# Reading an antibody interface on a bacterial Sel1 repeat protein

The starting design is an antibody Fv modelled against a largely helical surface of a bacterial Sel1 repeat family protein. All structures and outcomes here are computational predictions, not experimental measurements.

Target: MKLQEFKKLLSASQPPQDFPLPLQALWYEAKGDWHHAHHLAQSAGDKAGAWVHAYLHRKEGDLSNAAYWYSRAGQTPPQSPLATEWEDITQALLQQHT

Starting Fv: VH: EVQLVQSGAEVKKPGSSVKVSCKASGGTFRDYAFSWVRQAPGQGLEWMGGINLYAELTNYAQKFQGRVTITADESTSTAYMELSSLRSEDTAVYYCARLGYSSGGGGGSYFSWGQGTLVTVSS VL: NFMLTQPHSVSESPGKTVTISCTRSSGNIERNFVYWYQQRPGSAPTTVIYRNDKRPSGVPDRFSGSIDSSSNSASLTISGLKTEDEADYYCQSSDNGSLYLVFGGGTKLTVL

Antibody residues carry H: or L: for the heavy or light chain and are numbered sequentially along each. Target residues have no prefix.

In CDR-H2, H:Y54 lies against A83 and W86 and hydrogen-bonds to E29 and K59, while H:E56 pairs with K7. CDR-H1 covers P81 to A83. The light chain meets the stretch from K31 to H36 and reaches E60 through L:R51. Each candidate is built on the template, meaning the best design so far.

## 1. H:Y54F, L:R31G, L:L99T

With H:Y54F, L:R31G and L:L99T, the candidate is far inferior to the template by the score. It has no reliable pose, so any explanation is inferred from the old contacts. Phenylalanine lacks the hydroxyl that serves E29 and K59, glycine cannot form the salt bridge to D33, and threonine offers K31 less nonpolar surface.

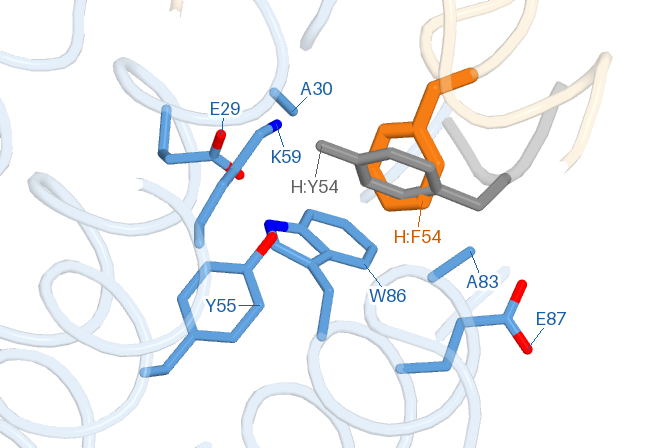
H:Y54F near E29, K59 and W86, with the old side chain gray, the new one orange and target residues blue. Each close-up shows one of several predicted models, with close polar atoms joined by dashes; the text follows the consensus of the predictions, so the two can differ.

## 2. H:Y32D, H:Y54I, H:G106R

The set H:Y32D, H:Y54I and H:G106R is strongly disfavored by the calculation, which cannot place the Fv with confidence. Aspartate puts a charge where H:Y32 rests on nonpolar L82, and isoleucine has neither the ring nor the hydroxyl of H:Y54. Either could be costly. H:G106 has no stable contact to lose.

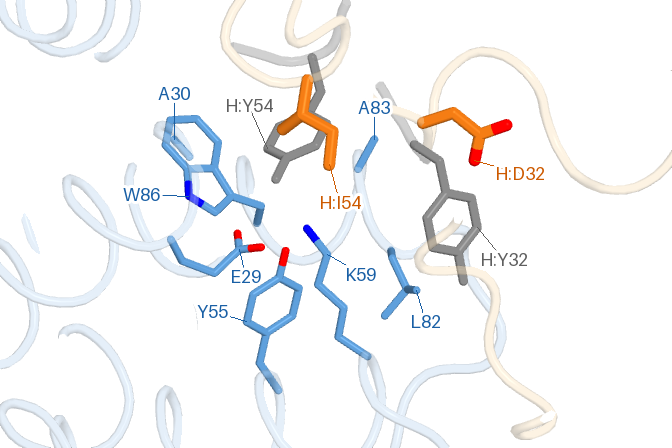
H:Y54I and H:Y32D with E29, K59, L82 and W86.

## 3. H:Y54F, H:S103D, L:R31G

Combining H:Y54F, H:S103D and L:R31G is expected to hurt badly. H:S103 only grazes K59, and an aspartate might in principle pair with that lysine. No dependable pose emerges, however, perhaps because the tyrosine hydroxyl and the arginine facing D33 are again missing.

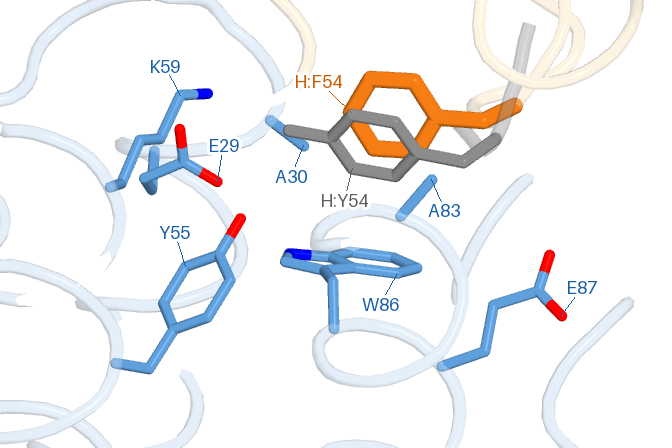
H:Y54F among E29, K59, A83 and W86.

## 4. H:Y54F, H:E56D, L:R31G

The set H:Y54F, H:E56D and L:R31G is heavily disfavored, and its placement is uncertain. In the template, H:E56 hydrogen-bonds to Q4 and lies along K7, forming a salt bridge. Aspartate keeps the charge but is one methylene shorter, so it may fall short of these partners.

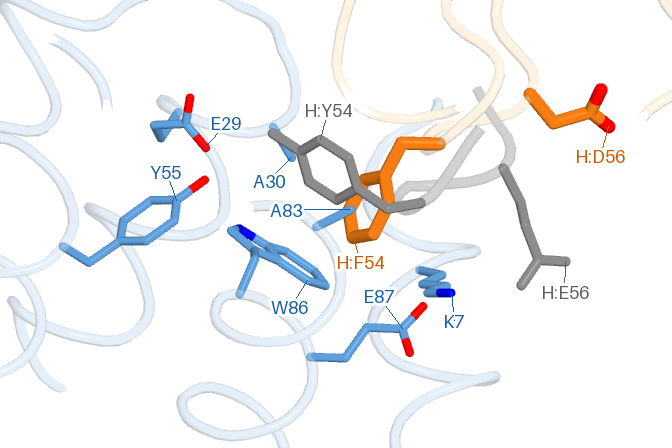
H:Y54F and H:E56D with K7, E29 and W86.

## 5. H:G107S, L:N96D, L:G97V

H:G107S, L:N96D and L:G97V give a much inferior score and no settled pose. The backbone of L:G97 hydrogen-bonds to K31 and D33, a close approach that branched valine could obstruct. L:N96D brings a negative charge near D33, while H:G107 has no lasting target contact.

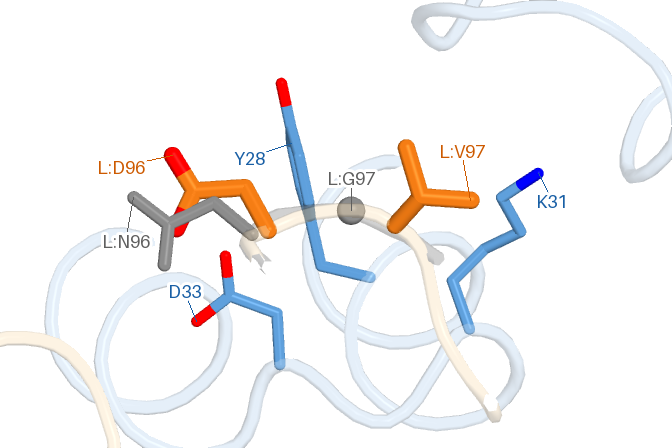
L:G97V and L:N96D overlaid on the template pose, beside Y28, K31 and D33.

## 6. H:S103K, L:N96Q, L:L99M

A candidate bearing H:S103K, L:N96Q and L:L99M is strongly disfavored. Its contacts cannot be read reliably, but the new lysine may repel K59. Glutamine lengthens a side chain near D33, and flexible methionine may fit against K31 less well than leucine does.

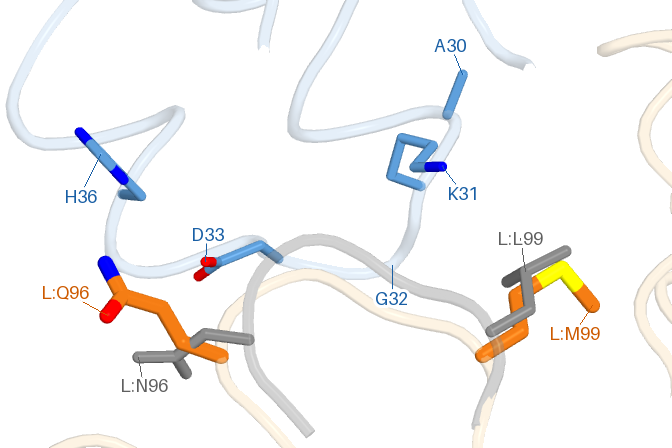
L:N96Q and L:L99M overlaid on the template pose, near K31, D33 and H36.

## 7. H:T28E, H:R30G, H:S103G

Together, H:T28E, H:R30G and H:S103G are expected to hurt greatly, leaving the pose unresolved. Removing H:R30 relieves a like-charge approach to K7 but sacrifices the salt bridge with E87, possibly a poor trade. Glutamate also adds charge where threonine leans on P81, and H:S103 has only a glancing contact to give up.

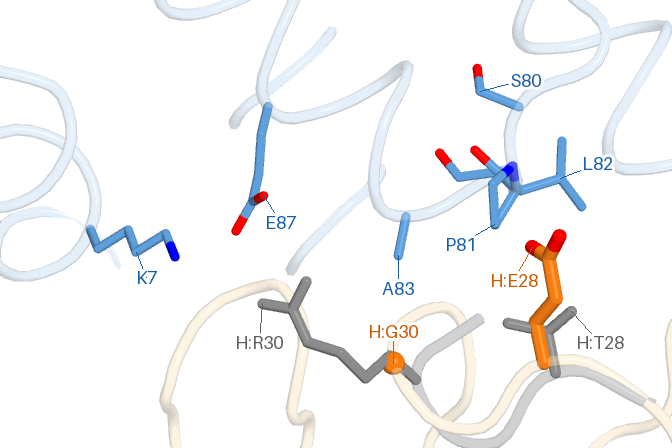
H:R30G and H:T28E overlaid on the template pose, with K7, P81 and E87.

## 8. H:A55Q, H:L57D, H:Y101S

By the score, H:A55Q, H:L57D and H:Y101S make a far inferior candidate, with no trustworthy placement. H:L57 nestles against L10 and K31, a nonpolar role that probably suits aspartate poorly. Glutamine may crowd the space beside L10 and A30, and serine removes the ring that covers G32.

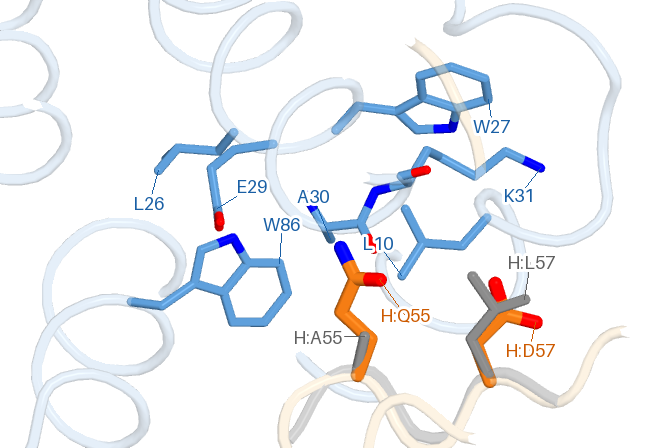
H:A55Q and H:L57D overlaid on the template pose, beside L10, A30 and K31.

## 9. H:D31Q, H:E56W, H:S102M

The replacements H:D31Q, H:E56W and H:S102M are sharply disfavored, and no clear pose results. H:D31 hydrogen-bonds to the backbone of L82 and A83 at the start of a helix, where a short acidic side chain is likely a better match than glutamine. Tryptophan forfeits the charge pairing with K7, and methionine adds bulk at a position with no steady partner.

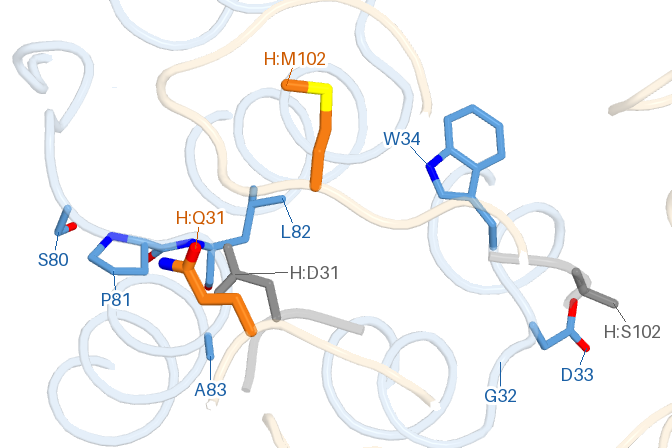
H:D31Q and H:S102M overlaid on the template pose, with W34, L82 and A83.

## 10. H:Y54F, H:E56D, L:R31H

Introducing H:Y54F, H:E56D and L:R31H is expected to hurt severely, again without a credible pose. Histidine is shorter than arginine and mostly neutral, so it is an unlikely partner for a salt bridge with D33. The heavy-chain changes shared with candidate 4 could equally be responsible.

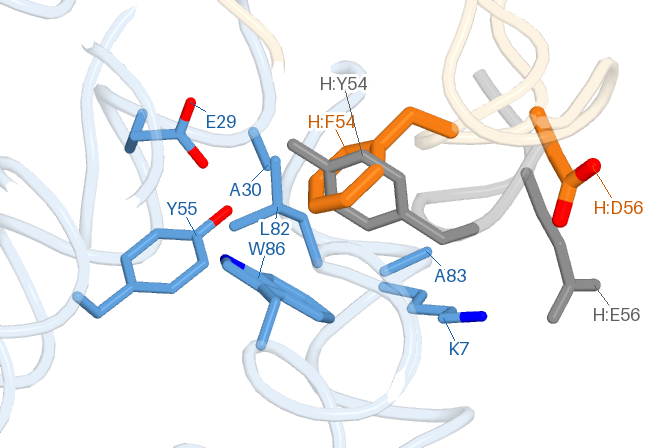
H:Y54F and H:E56D near K7, E29, A83 and W86.

## 11. H:S109A, H:Y110F, L:S98G

H:S109A, H:Y110F and L:S98G prove far inferior by the score, with no firm placement. The contacts do not explain this: neither heavy-chain residue steadily engages the target, and L:S98 merely brushes K31. A change in loop shape is one possibility.

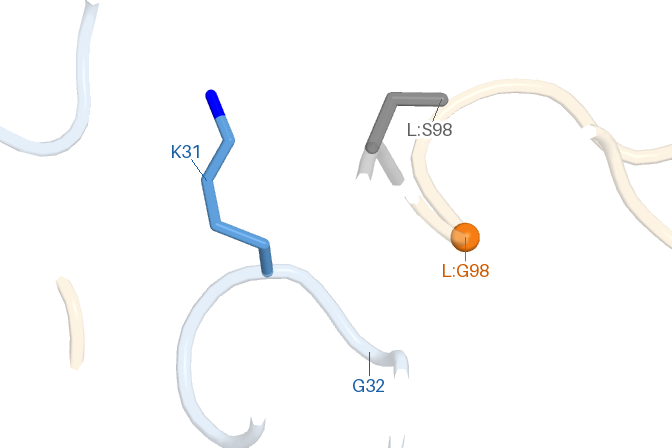
L:S98G beside K31 and G32.

## 12. H:Y54R, H:S103T, L:R31T

H:Y54R, H:S103T and L:R31T are heavily disfavored by the calculation, which finds no convincing pose. Arginine could pair with E29, but it would also approach K59 and replace the ring against W86. Threonine at L:31 cannot keep the salt bridge to D33, while the change at H:103 affects only a marginal contact.

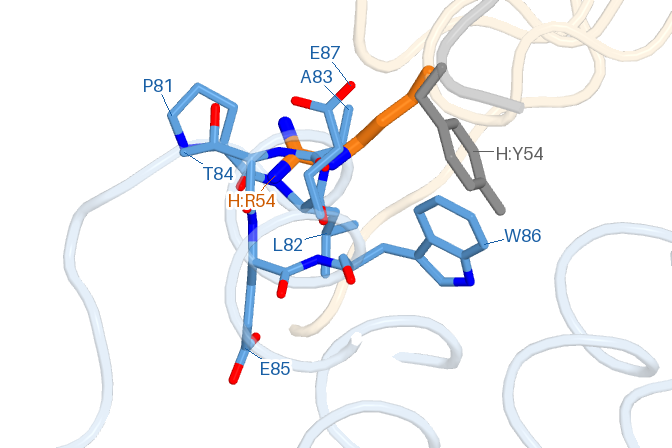
H:Y54R overlaid on the template pose, near A83, W86 and E87.

## 13. H:T28I, H:S102G, L:N96T

With H:T28I, H:S102G and L:N96T, the candidate is superior by the score and becomes the template. H:I28 keeps the contact with P81, now through a wholly nonpolar side chain. H:G102 lightly touches K59 and E60 where serine had no stable contact, perhaps because glycine lets the loop settle closer.

L:T96 rests against Y28, whereas asparagine only skimmed D33, and its methyl group may suit the aromatic ring. Elsewhere, L:R51 gains packing against W34. All three replacements carry forward, and none can be credited alone.

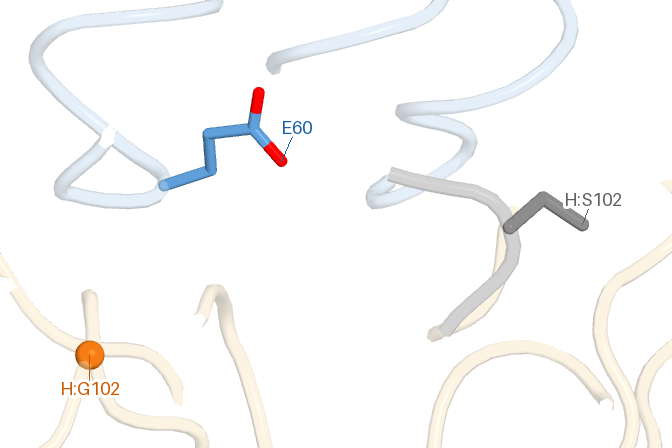
H:S102G near E60, with the earlier binder overlaid on the candidate's pose.

## 14. H:Y32H, H:L99R, L:Y100R

Adding H:Y32H, H:L99R and L:Y100R is expected to help, and all three join the template. None of these positions holds a steady target contact before or after, since H:Y32 has already lost its contact with L82. The effect may be indirect, through loop support or overall charge, but the contacts leave it unexplained.

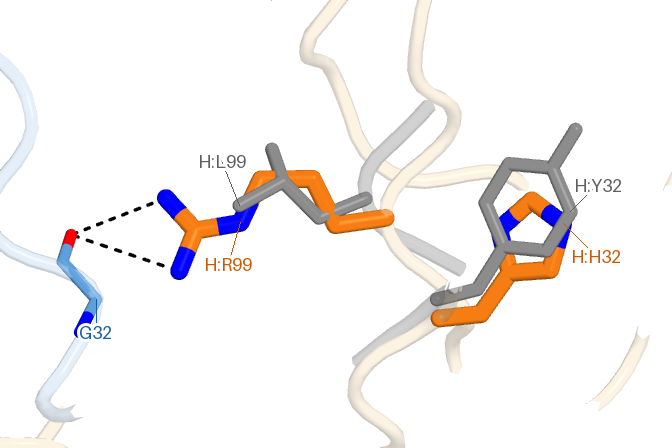
H:Y32H and H:L99R with G32.

## 15. H:I28M, L:E30D, L:R51K

The combination H:I28M, L:E30D and L:R51K is strongly disfavored against the updated template. Methionine still meets P81, and aspartate grazes H35 as glutamate did. Lysine preserves the salt bridge with E60 but loses the packing on W34. This suggests that arginine's flat guanidinium offers something beyond charge, although the replacement is not tested alone.

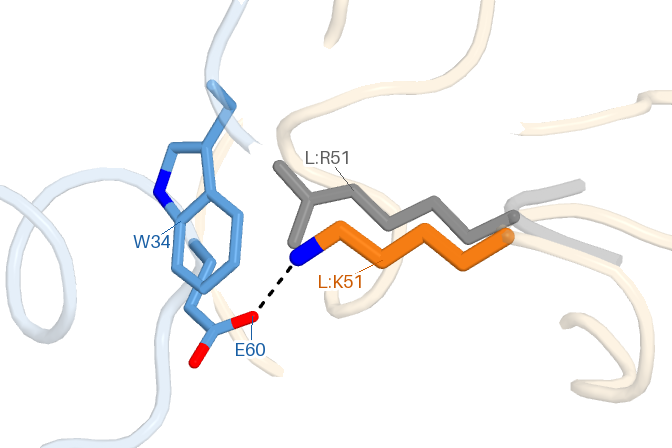
L:R51K with W34 and E60.

## 16. H:G104Q, L:R31L, L:F33K

H:G104Q, L:R31L and L:F33K yield a much inferior score, so the template stands. L:F33 lies against W34 and H35, whereas lysine keeps only H35, making lost aromatic packing a plausible cause. L:R31 by now only brushes H35, and leucine loses even that. H:Q104 gains a faint touch on G61 that glycine lacked.

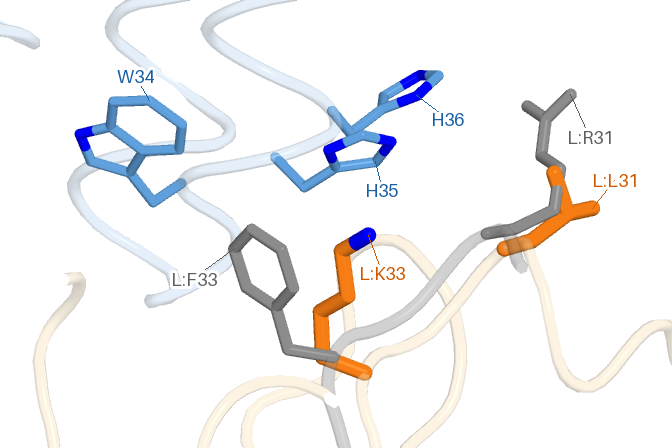
L:F33K and L:R31L beside W34, H35 and H36.

## The resulting design

The best design is candidate 14, carrying H:T28I, H:Y32H, H:L99R, H:S102G, L:N96T and L:Y100R. It is far superior to the start by the score, and its interface is predicted with moderate confidence.

Final Fv: VH: EVQLVQSGAEVKKPGSSVKVSCKASGGIFRDHAFSWVRQAPGQGLEWMGGINLYAELTNYAQKFQGRVTITADESTSTAYMELSSLRSEDTAVYYCARRGYGSGGGGGSYFSWGQGTLVTVSS VL: NFMLTQPHSVSESPGKTVTISCTRSSGNIERNFVYWYQQRPGSAPTTVIYRNDKRPSGVPDRFSGSIDSSSNSASLTISGLKTEDEADYYCQSSDTGSLRLVFGGGTKLTVL

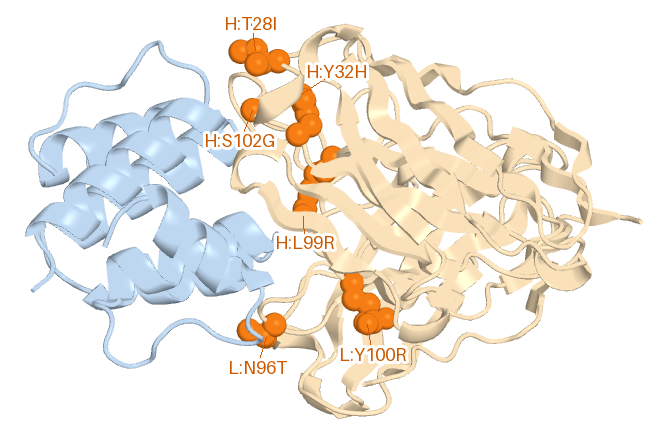
The final complex, with the target pale blue, the binder pale orange and side chains that differ from the start as orange spheres.

CDR-H3 now engages differently. H:Y101 lies against K59 and L82 instead of G32, and H:G102 and H:G108 make backbone-to-backbone hydrogen bonds with K59 and E60, respectively. The salt bridge from L:R31 to D33 is gone, so it appears dispensable in this design.

## What the target wants

Because every replacement comes in a group, preferences at single positions remain inferences. In CDR-H2, the predictions favor tyrosine at H:54, with its ring against W86 and its hydroxyl toward E29 and K59, a long acidic side chain at H:56 for Q4 and K7, and leucine at H:57 for L10 and K31. In CDR-H1, they favor isoleucine at H:28 against P81, arginine at H:30 for E87, and aspartate at H:31 for the backbone of L82 and A83.

On the light chain, they favor covering W34 with both L:F33 and L:R51, with threonine at L:96 against Y28 and H36 and leucine at L:99 against K31. Glycine appears to suit H:102 and L:97, where the backbone makes the contact. The changes to avoid, by these calculations, are replacing H:Y54, putting charge into the nonpolar contacts, adding bulk at those glycines and uncovering W34, even with a side chain of the same charge.